Engineer: The target is a BRCT domain-containing protein from Secundilactobacillus.

Target sequence: MSVDLKQCEVVFTGQLESMTRQQAMDLSQLCGAKPKSQVTKQTHFVIVGKVEKTFNEPLTTRKLNANVPVVTESEFLAWCGLVLTQRAHILDRNSTFKSYM

Starting binder: DDDDDDADLRAFDRAERDLLDLIDDDDDDDDDDAAVRAAKRQLKRDIRLLFRELKRKAKKKGIKYLASLLAVIYRVLKFYIKLQLRDAKRAARS

This is the structural model for those sequences.
Amino acid sequence: MSVDLKQCEVVFTGQLESMTRQQAMDLSQLCGAKPKSQVTKQTHFVIVGKVEKTFNEPLTTRKLNANVPVVTESEFLAWCGLVLTQRAHILDRNSTFKSYM
Amino acid sequence: DDDDDDADLRAFDRAERDLLDLIDDDDDDDDDDAAVRAAKRQLKRDIRLLFRELKRKAKKKGIKYLASLLAVIYRVLKFYIKLQLRDAKRAARS
């Protein structure tokens, strides 16, 4: 639960149970991460879905090179929930400023 | 314009109501614990504040992007609520 993906390059792999890959990328960007389509040397985390499309291979040990830290779907969802609830407080403080606009 | 805002606002209102009901319907033997009750109150405040701001933004800056993600936001918050309540109940047992 204590992962922080803000400003981190993230790649989604496998099939998430809660959402499509595009939804996950859009949500992560909304929450402040930098989603990418493929793992590179700049990738900070790989977010792993529950099941590979081809078979139940341990995705983290095989496809990601051992050096890229792995974030589970549950950890990703928890981070998004935290960011969204904290973001509400920030938006509330700034609401009068935006009414000028 | 106003019709667009009304549809988005209704969807946000329904999502908010469903999440608040989820918190209230989390009815088990730990409900009487003060820490669990405090966690439920905090979650409800967080949900109400979030949806107030999302609705306000829908009226001002074309919150179509957030509206298009509402189903995903709802699922994330549902998971987050369940996680926070599980954590509170676990701490209460300690």

Analyst: All structures and binding outcomes here are computed estimates, untested by experiment.

Engineer: The first step changes binder leucine 49 to alanine and leucine 50 to threonine, in helix 2. Leu49 grazes target Ala88 and Asp92, while Leu50 rests on target Leu84. Does the pair help or hurt?

Analyst: It helps, by prediction, and becomes the running best. Ala49 has no stable contact, while Thr50 still packs against target Leu84 and hydrogen-bonds to its backbone. Binder Tyr80 gains a hydrogen bond to target Thr85. These bonds may contribute, but neither substitution is isolated.

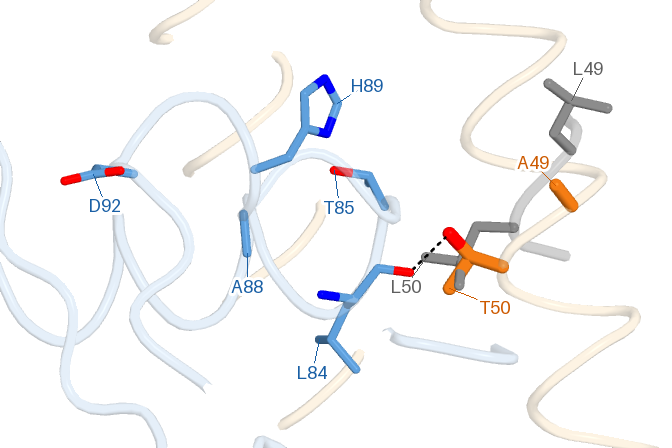
Leucine 50 to threonine and leucine 49 to alanine, with old side chains gray, new ones orange, and target residues including Leu84, Ala88 and Asp92 blue. Dashes in these pictures mark polar contacts in a single prediction; some don't hold up in repeat predictions, and the text doesn't count them.

Engineer: Next come glutamate 53 to tyrosine in helix 2 and phenylalanine 79 to histidine in helix 3. Glu53 brushes target Gln86; Phe79 lies against target Leu77 and Ala78. Do these tend to improve or spoil binding?

Analyst: They tend to spoil predicted binding and are dropped. Tyr53 hydrogen-bonds to target Arg87 and packs against it, Ala88 and Leu91, but His79 finds no steady partner. Binder Thr50, Leu77 and Tyr80 also lose contacts, so the losses may outweigh the gain in this pose.

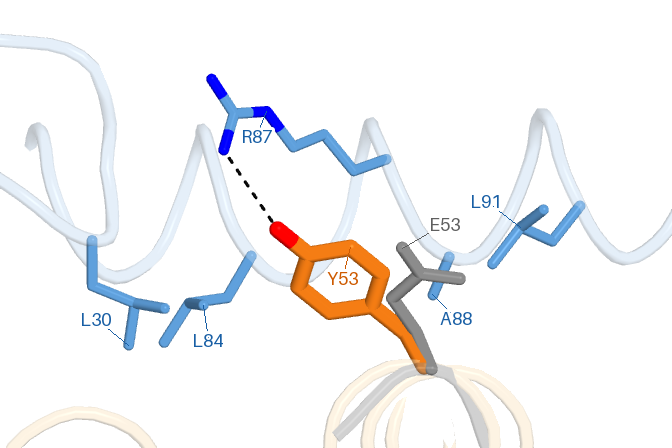
Glutamate 53 to tyrosine near target Arg87, Ala88 and Leu91, with the old binder overlaid on the new pose.

Engineer: Binder Asp46, in helix 2, touches target Thr85 and forms a salt bridge with Arg87. Binder Tyr65, in helix 3, skims target Asp26. Does binding survive aspartate 46 to serine and tyrosine 65 to histidine intact?

Analyst: No, it weakens in the model, so the running best stands. Ser46 still touches Thr85, and His65 stays marginal. Neutral serine cannot form the salt bridge, a plausible cost.

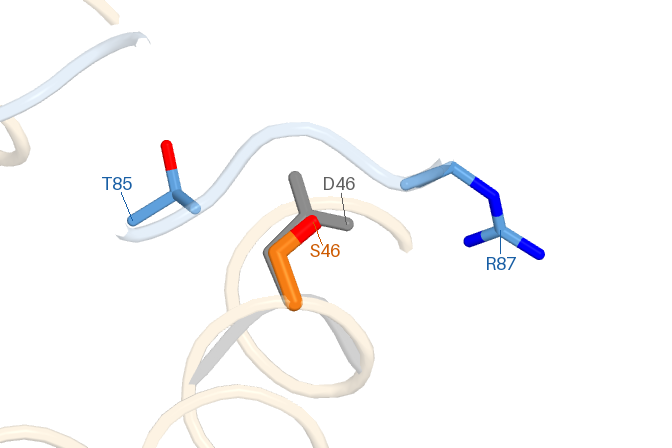
Aspartate 46 to serine near target Thr85 and Arg87, with the old binder overlaid on the new pose.

Engineer: Give me a call on glutamine 42 to histidine and valine 76 to leucine: keep, cut, or indifferent? Gln42, in helix 2, grazes target Arg87; Val76, in helix 3, sits on target Cys80.

Analyst: Cut; predicted binding worsens sharply. His42 makes no lasting contact. Leu76 spreads over target Leu77, Cys80 and Gly81, while binder Leu77 and Phe79 lose their packing. The longer side chain may lift its neighbors away.

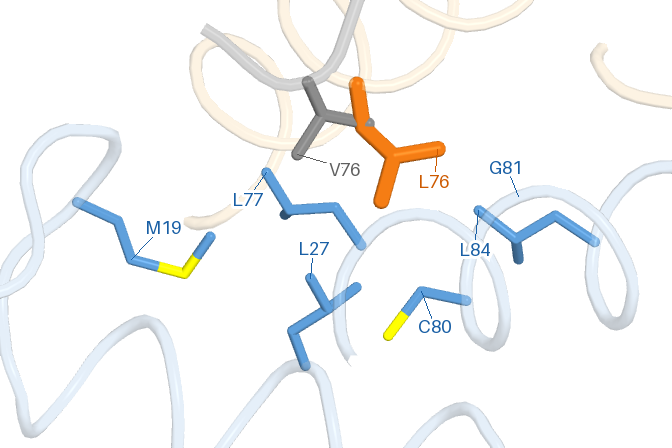
Valine 76 to leucine beside target Leu77, Cys80 and Gly81.

Engineer: Do threonine 50 to phenylalanine and valine 72 to leucine help or hurt? Thr50 bonds to the backbone of target Leu84, and Val72, in helix 3, nestles against target Met19, Gln23 and Leu27.

Analyst: They hurt badly in the prediction and are discarded. Both new residues keep the same packing partners, though Phe50 loses the hydrogen bond. Extra bulk at either position could be responsible.

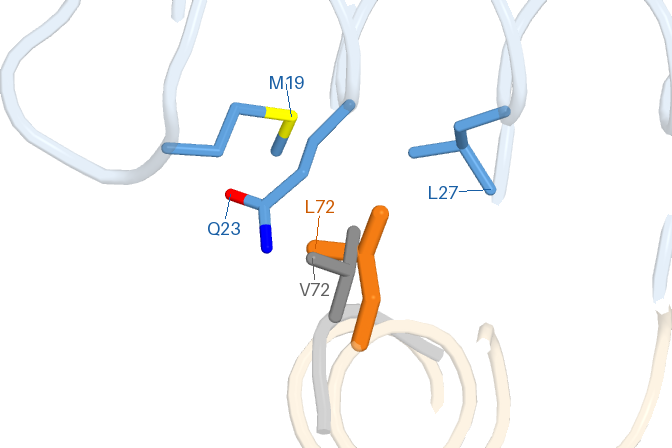
Valine 72 to leucine beside target Met19, Gln23 and Leu27.

Engineer: In helix 3, binder Leu77 meets target Leu84. Binder Tyr80 covers target Gly81, Leu82 and Thr85, hydrogen-bonding to Thr85 and Arg87. Do leucine 77 to valine and tyrosine 80 to phenylalanine tend to improve or spoil binding?

Analyst: They tend to spoil it, as modeled, and neither stays. Val77 retains Leu84, and Phe80 packs against the tyrosine's partners, but without a hydroxyl it loses the hydrogen bonds. That may be the cost, along with binder Asp46 leaving target Thr85.

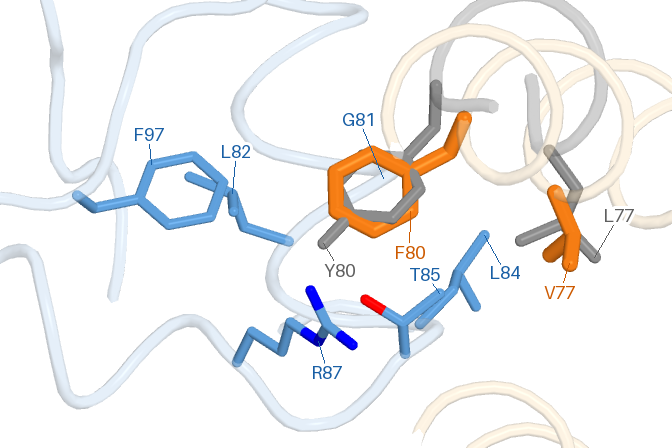
Tyrosine 80 to phenylalanine and leucine 77 to valine near target Gly81, Leu84, Thr85 and Arg87.

Engineer: Does binding survive valine 72 to alanine and arginine 75 to alanine intact? Val72 contacts target Met19, Gln23 and Leu27; Arg75, a turn along helix 3, hydrogen-bonds to the backbone of target Ser18.

Analyst: Yes, and it is predicted to improve, making this the running best. Ala72 keeps Met19 and Gln23, Ala75 only brushes Ser18, and binder Val76 gains target Leu84. Smaller side chains may let the helix settle better, and alanine favors helices, though the credit cannot be divided.

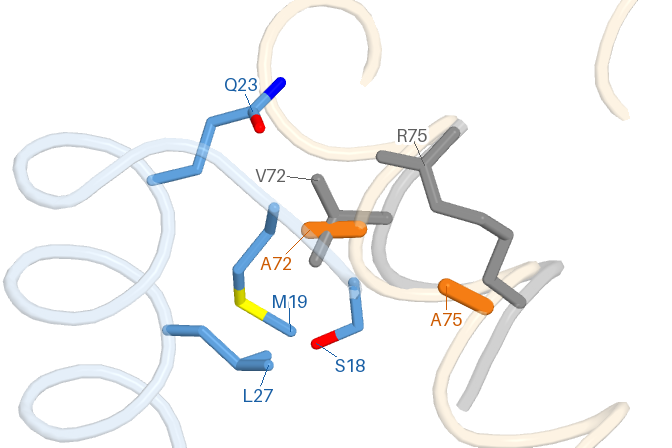
Valine 72 to alanine and arginine 75 to alanine near target Ser18, Met19, Gln23 and Leu27.

Engineer: Keep, cut, or indifferent on glutamate 53 to valine and valine 76 to tyrosine? Glu53 skims target Gln86, and Val76 rests on target Cys80 and Leu84.

Analyst: Cut; expected binding is far worse. The binder cannot be placed reliably, so there are no contacts to interpret. A tyrosine ring may be too large for position 76, consistent with the leucine result.

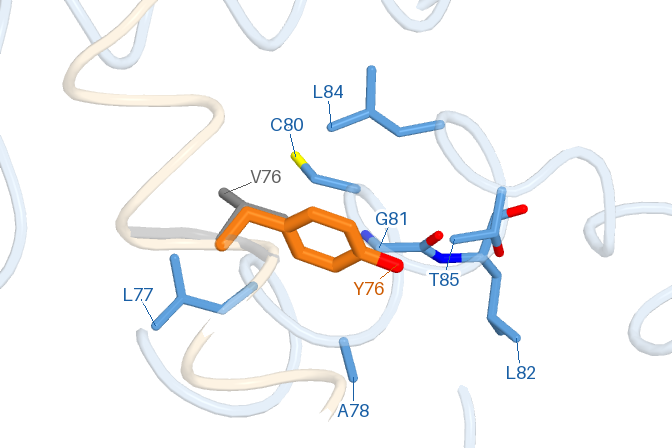
Valine 76 to tyrosine, overlaid on the earlier design's pose, near target Cys80, Gly81 and Leu84.

Engineer: Do glutamine 42 to glycine, phenylalanine 79 to proline and leucine 83 to phenylalanine help or hurt? Phe79 packs against target Ser74, Leu77 and Ala78, while Gln42 and Leu83 graze target Arg87 and Ala78, respectively.

Analyst: They hurt predicted binding greatly and are dropped. None of the new residues holds a contact. Proline removes the ring's packing and, lacking a backbone amide hydrogen, probably disturbs helix 3 as well.

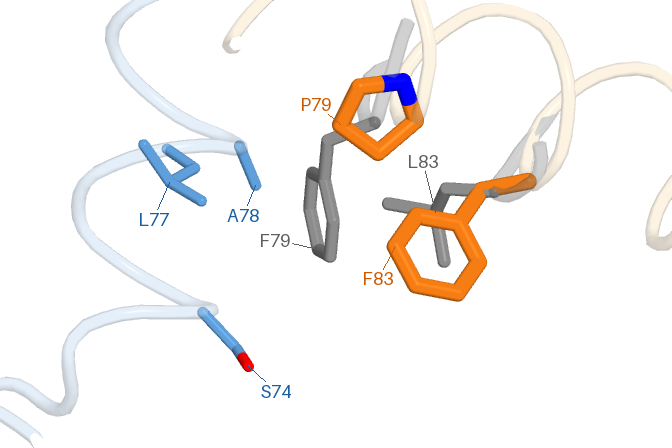
Phenylalanine 79 to proline and leucine 83 to phenylalanine near target Ser74, Leu77 and Ala78.

Engineer: Binder Leu69, in helix 3, leans on target Asp26, and Tyr80 spans target Gly81, Leu82 and Thr85. Do leucine 69 to alanine and tyrosine 80 to glutamate tend to improve or spoil binding?

Analyst: They tend to spoil it severely in the model, so both go. Ala69 loses contact, and Glu80 hardly reaches Gly81, with no hydrogen bond to Thr85. A flexible, charged side chain seems a poor replacement for a ring on this largely nonpolar patch.

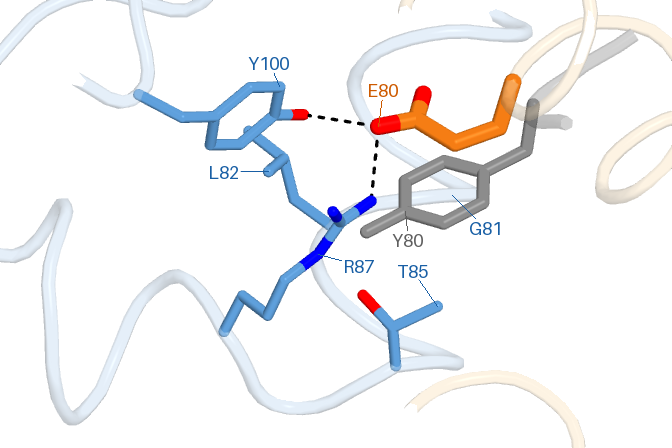
Tyrosine 80 to glutamate near target Gly81, Leu82 and Thr85.

Engineer: Does binding survive threonine 50 to leucine and lysine 89 to arginine intact? Thr50 packs and hydrogen-bonds at target Leu84; Lys89, in helix 3, has no stable partner.

Analyst: Yes, predicted binding is about intact, and the running best is unchanged. Leu50 keeps the packing without the bond, and Arg89 stays free. Binder Ala49 gains target Ala88 and binder Arg52 forms a salt bridge with target Asp92, while binder Asp46 loses its bridge and Val76 and Leu77 leave target Leu84. These shifts may cancel, and the threonine's bond looks dispensable.

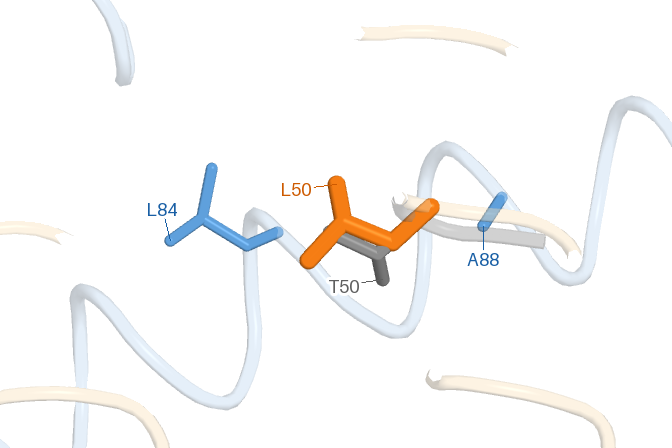
Threonine 50 to leucine near target Leu84 and Ala88, with the old binder overlaid on the new pose.

Engineer: Give me a call on alanine 72 to isoleucine and phenylalanine 79 to leucine: keep, cut, or indifferent? Ala72 touches target Met19 and Gln23; Phe79 covers target Ser74, Leu77 and Ala78.

Analyst: Cut; computed binding falls steeply. Ile72 adds target Leu27 and binder Ile73 reaches target Leu30, but Leu79 retains only target Leu77. Bulk at 72, loss of the flat ring at 79, or both may be to blame.

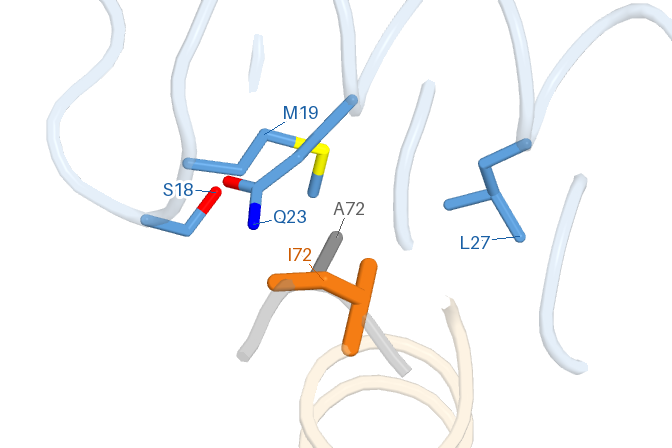
Alanine 72 to isoleucine beside target Met19, Gln23 and Leu27.

Engineer: Do lysine 61 to tryptophan and tyrosine 80 to isoleucine help or hurt? Lys61, in helix 2, brushes target Leu30; Tyr80 lies over target Gly81 and Leu82 and bonds to Thr85.

Analyst: They hurt, by prediction, and are set aside. Trp61 holds no contact, and Ile80 keeps only Gly81. Binder Leu69 and Ile73 gain packing while Asp46 loses some. Position 80 again appears to need tyrosine's reach and hydroxyl.

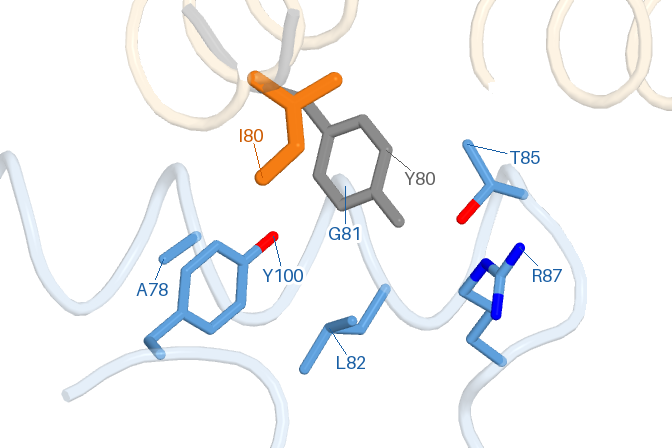
Tyrosine 80 to isoleucine near target Gly81, Leu82 and Thr85.

Engineer: Binder Glu53 grazes target Gln86, and Ala72 sits against target Met19 and Gln23. Do glutamate 53 to arginine and alanine 72 to asparagine tend to improve or spoil binding?

Analyst: They tend to spoil modeled binding by a wide margin, so neither is kept. Arg53 packs against Gln86 and hydrogen-bonds to the target backbone at Leu84 and Thr85, but Asn72 loses Met19 and binder Asp46 leaves Thr85. A larger, polar residue probably fits poorly beside the methionine.

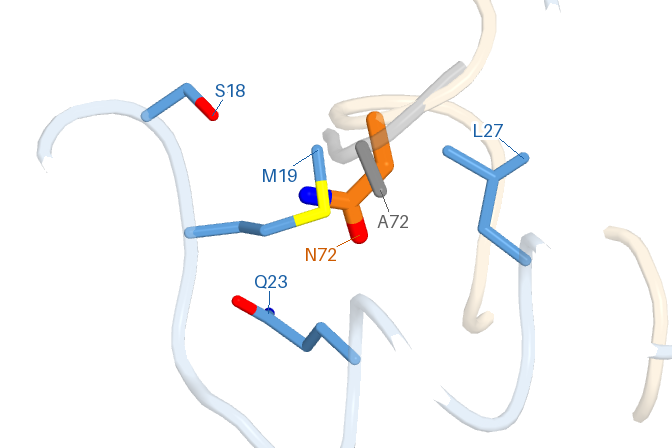
Alanine 72 to asparagine beside target Met19, Gln23 and Leu27.

Engineer: Does binding survive leucine 66 to proline and valine 76 to leucine intact? Leu66, in helix 3, contacts target Leu30; Val76 contacts target Cys80 and Leu84.

Analyst: No, it is predicted to weaken, and the running best holds. Pro66 loses its contact, while Leu76 adds target Leu27, Leu77 and Gly81. Binder Ser68 and Ile73 gain contacts, but binder Leu77 leaves target Leu84. Helix strain from proline or crowding at 76 may outweigh the additions.

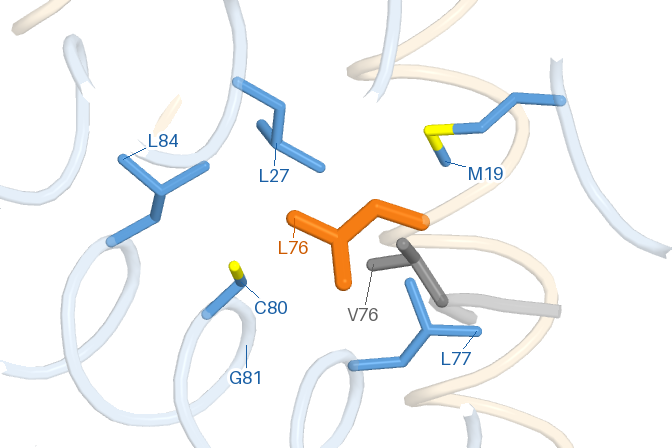
Valine 76 to leucine among target Leu27, Leu77, Cys80, Gly81 and Leu84.

Engineer: Keep, cut, or indifferent on isoleucine 23 to valine, glutamate 53 to tyrosine and phenylalanine 79 to histidine? Ile23, in helix 1, has no steady contact, Glu53 skims target Gln86, and Phe79 covers target Ser74, Leu77 and Ala78.

Analyst: Keep; predicted binding improves, and this becomes the running best. Val23 stays off the interface. Tyr53 hydrogen-bonds to target Arg87 and packs against it, Ala88 and Leu91. His79 preserves the ring's packing and hydrogen-bonds to the side chain and backbone of Ser74. Binder Asp46 trades target Thr85 and Arg87 for His89, Ala49 gains target Ala88, and Thr50 loses its backbone bond.

The same substitutions at 53 and 79 fare worse in the second step, where His79 has no partner. The alanines now at 72 and 75 may let it seat, although Val23 could also matter.

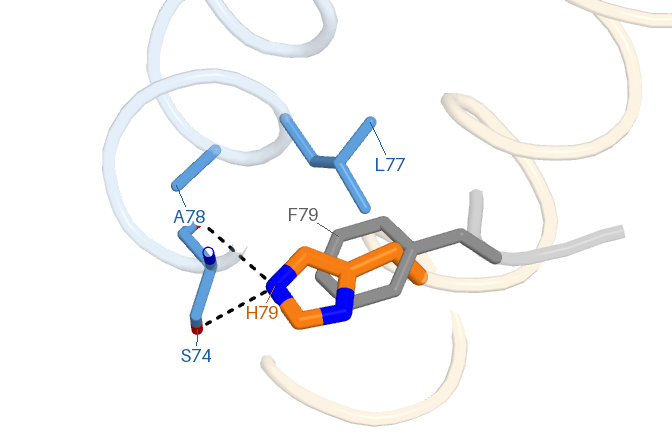
Phenylalanine 79 to histidine beside target Ser74, Leu77 and Ala78.

Engineer: Do lysine 61 to arginine and serine 94 to glutamine help or hurt? Neither Lys61 nor Ser94, at the binder's tail, now contacts the target steadily.

Analyst: Neither; predicted binding is about level, and they are not carried forward. Binder Tyr80 loses its packing with target Gly81, but both new residues stay off the interface, which probably explains the flat result.

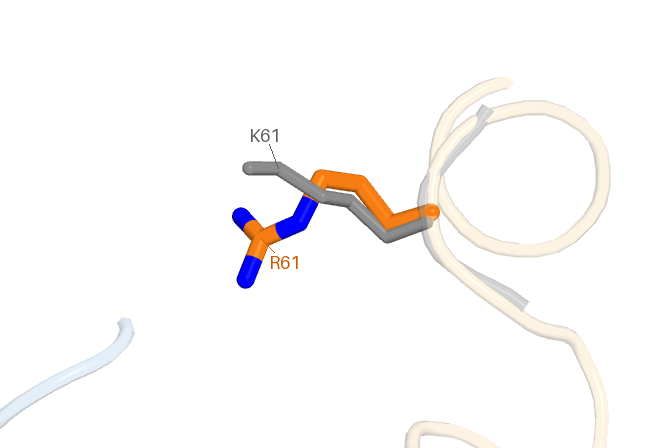
Lysine 61 to arginine, with no target residue close enough to be drawn.

Engineer: Which design is best overall?

Analyst: The one carrying Val23, Ala49, Thr50, Tyr53, Ala72, Ala75 and His79. It is predicted to bind far better than the start, with a confidently modeled interface.

Its sequence: DDDDDDADLRAFDRAERDLLDLVDDDDDDDDDDAAVRAAKRQLKRDIRATFRYLKRKAKKKGIKYLASLLAAIYAVLKHYIKLQLRDAKRAARS

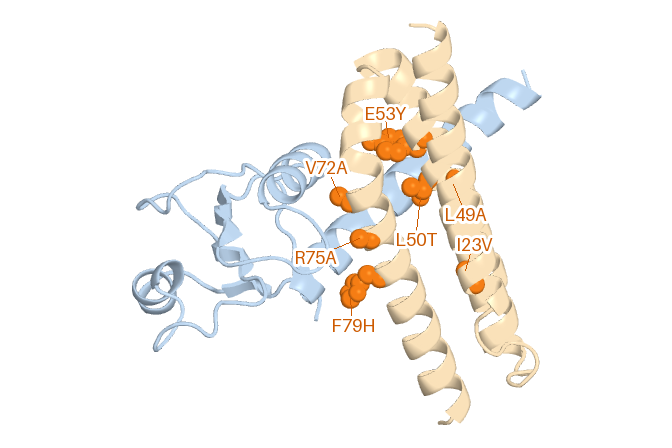
The final complex, with the target pale blue, the binder pale orange, and side chains that differ from the start as orange spheres.

Engineer: What does this target want from a binder?

Analyst: On binder helix 3, the predictions favor compact side chains at 72 and 76: alanine against target Met19 and Gln23, and valine against target Cys80. They favor hydrogen-bonding rings further along, with His79 at target Ser74 where the pose allows, and Tyr80 over target Gly81 and Thr85, though its own bond is absent from the final model. Leu69 adds packing against target Gln23 and Asp26.

On helix 2, the favored design sets Tyr53 across target Arg87, Ala88 and Leu91. Around it, binder Asp46 bonds to target His89, Ala49 fits against Ala88, Arg52 pairs with Asp92, and the long side chains of Arg56 and Lys57 lie on target Leu91 and Leu30.

The predictions argue against extra bulk at 72 or 76, proline in helix 3, losing the ring at 79, and replacing Tyr80. Because every step combines substitutions, each of these preferences remains an inference.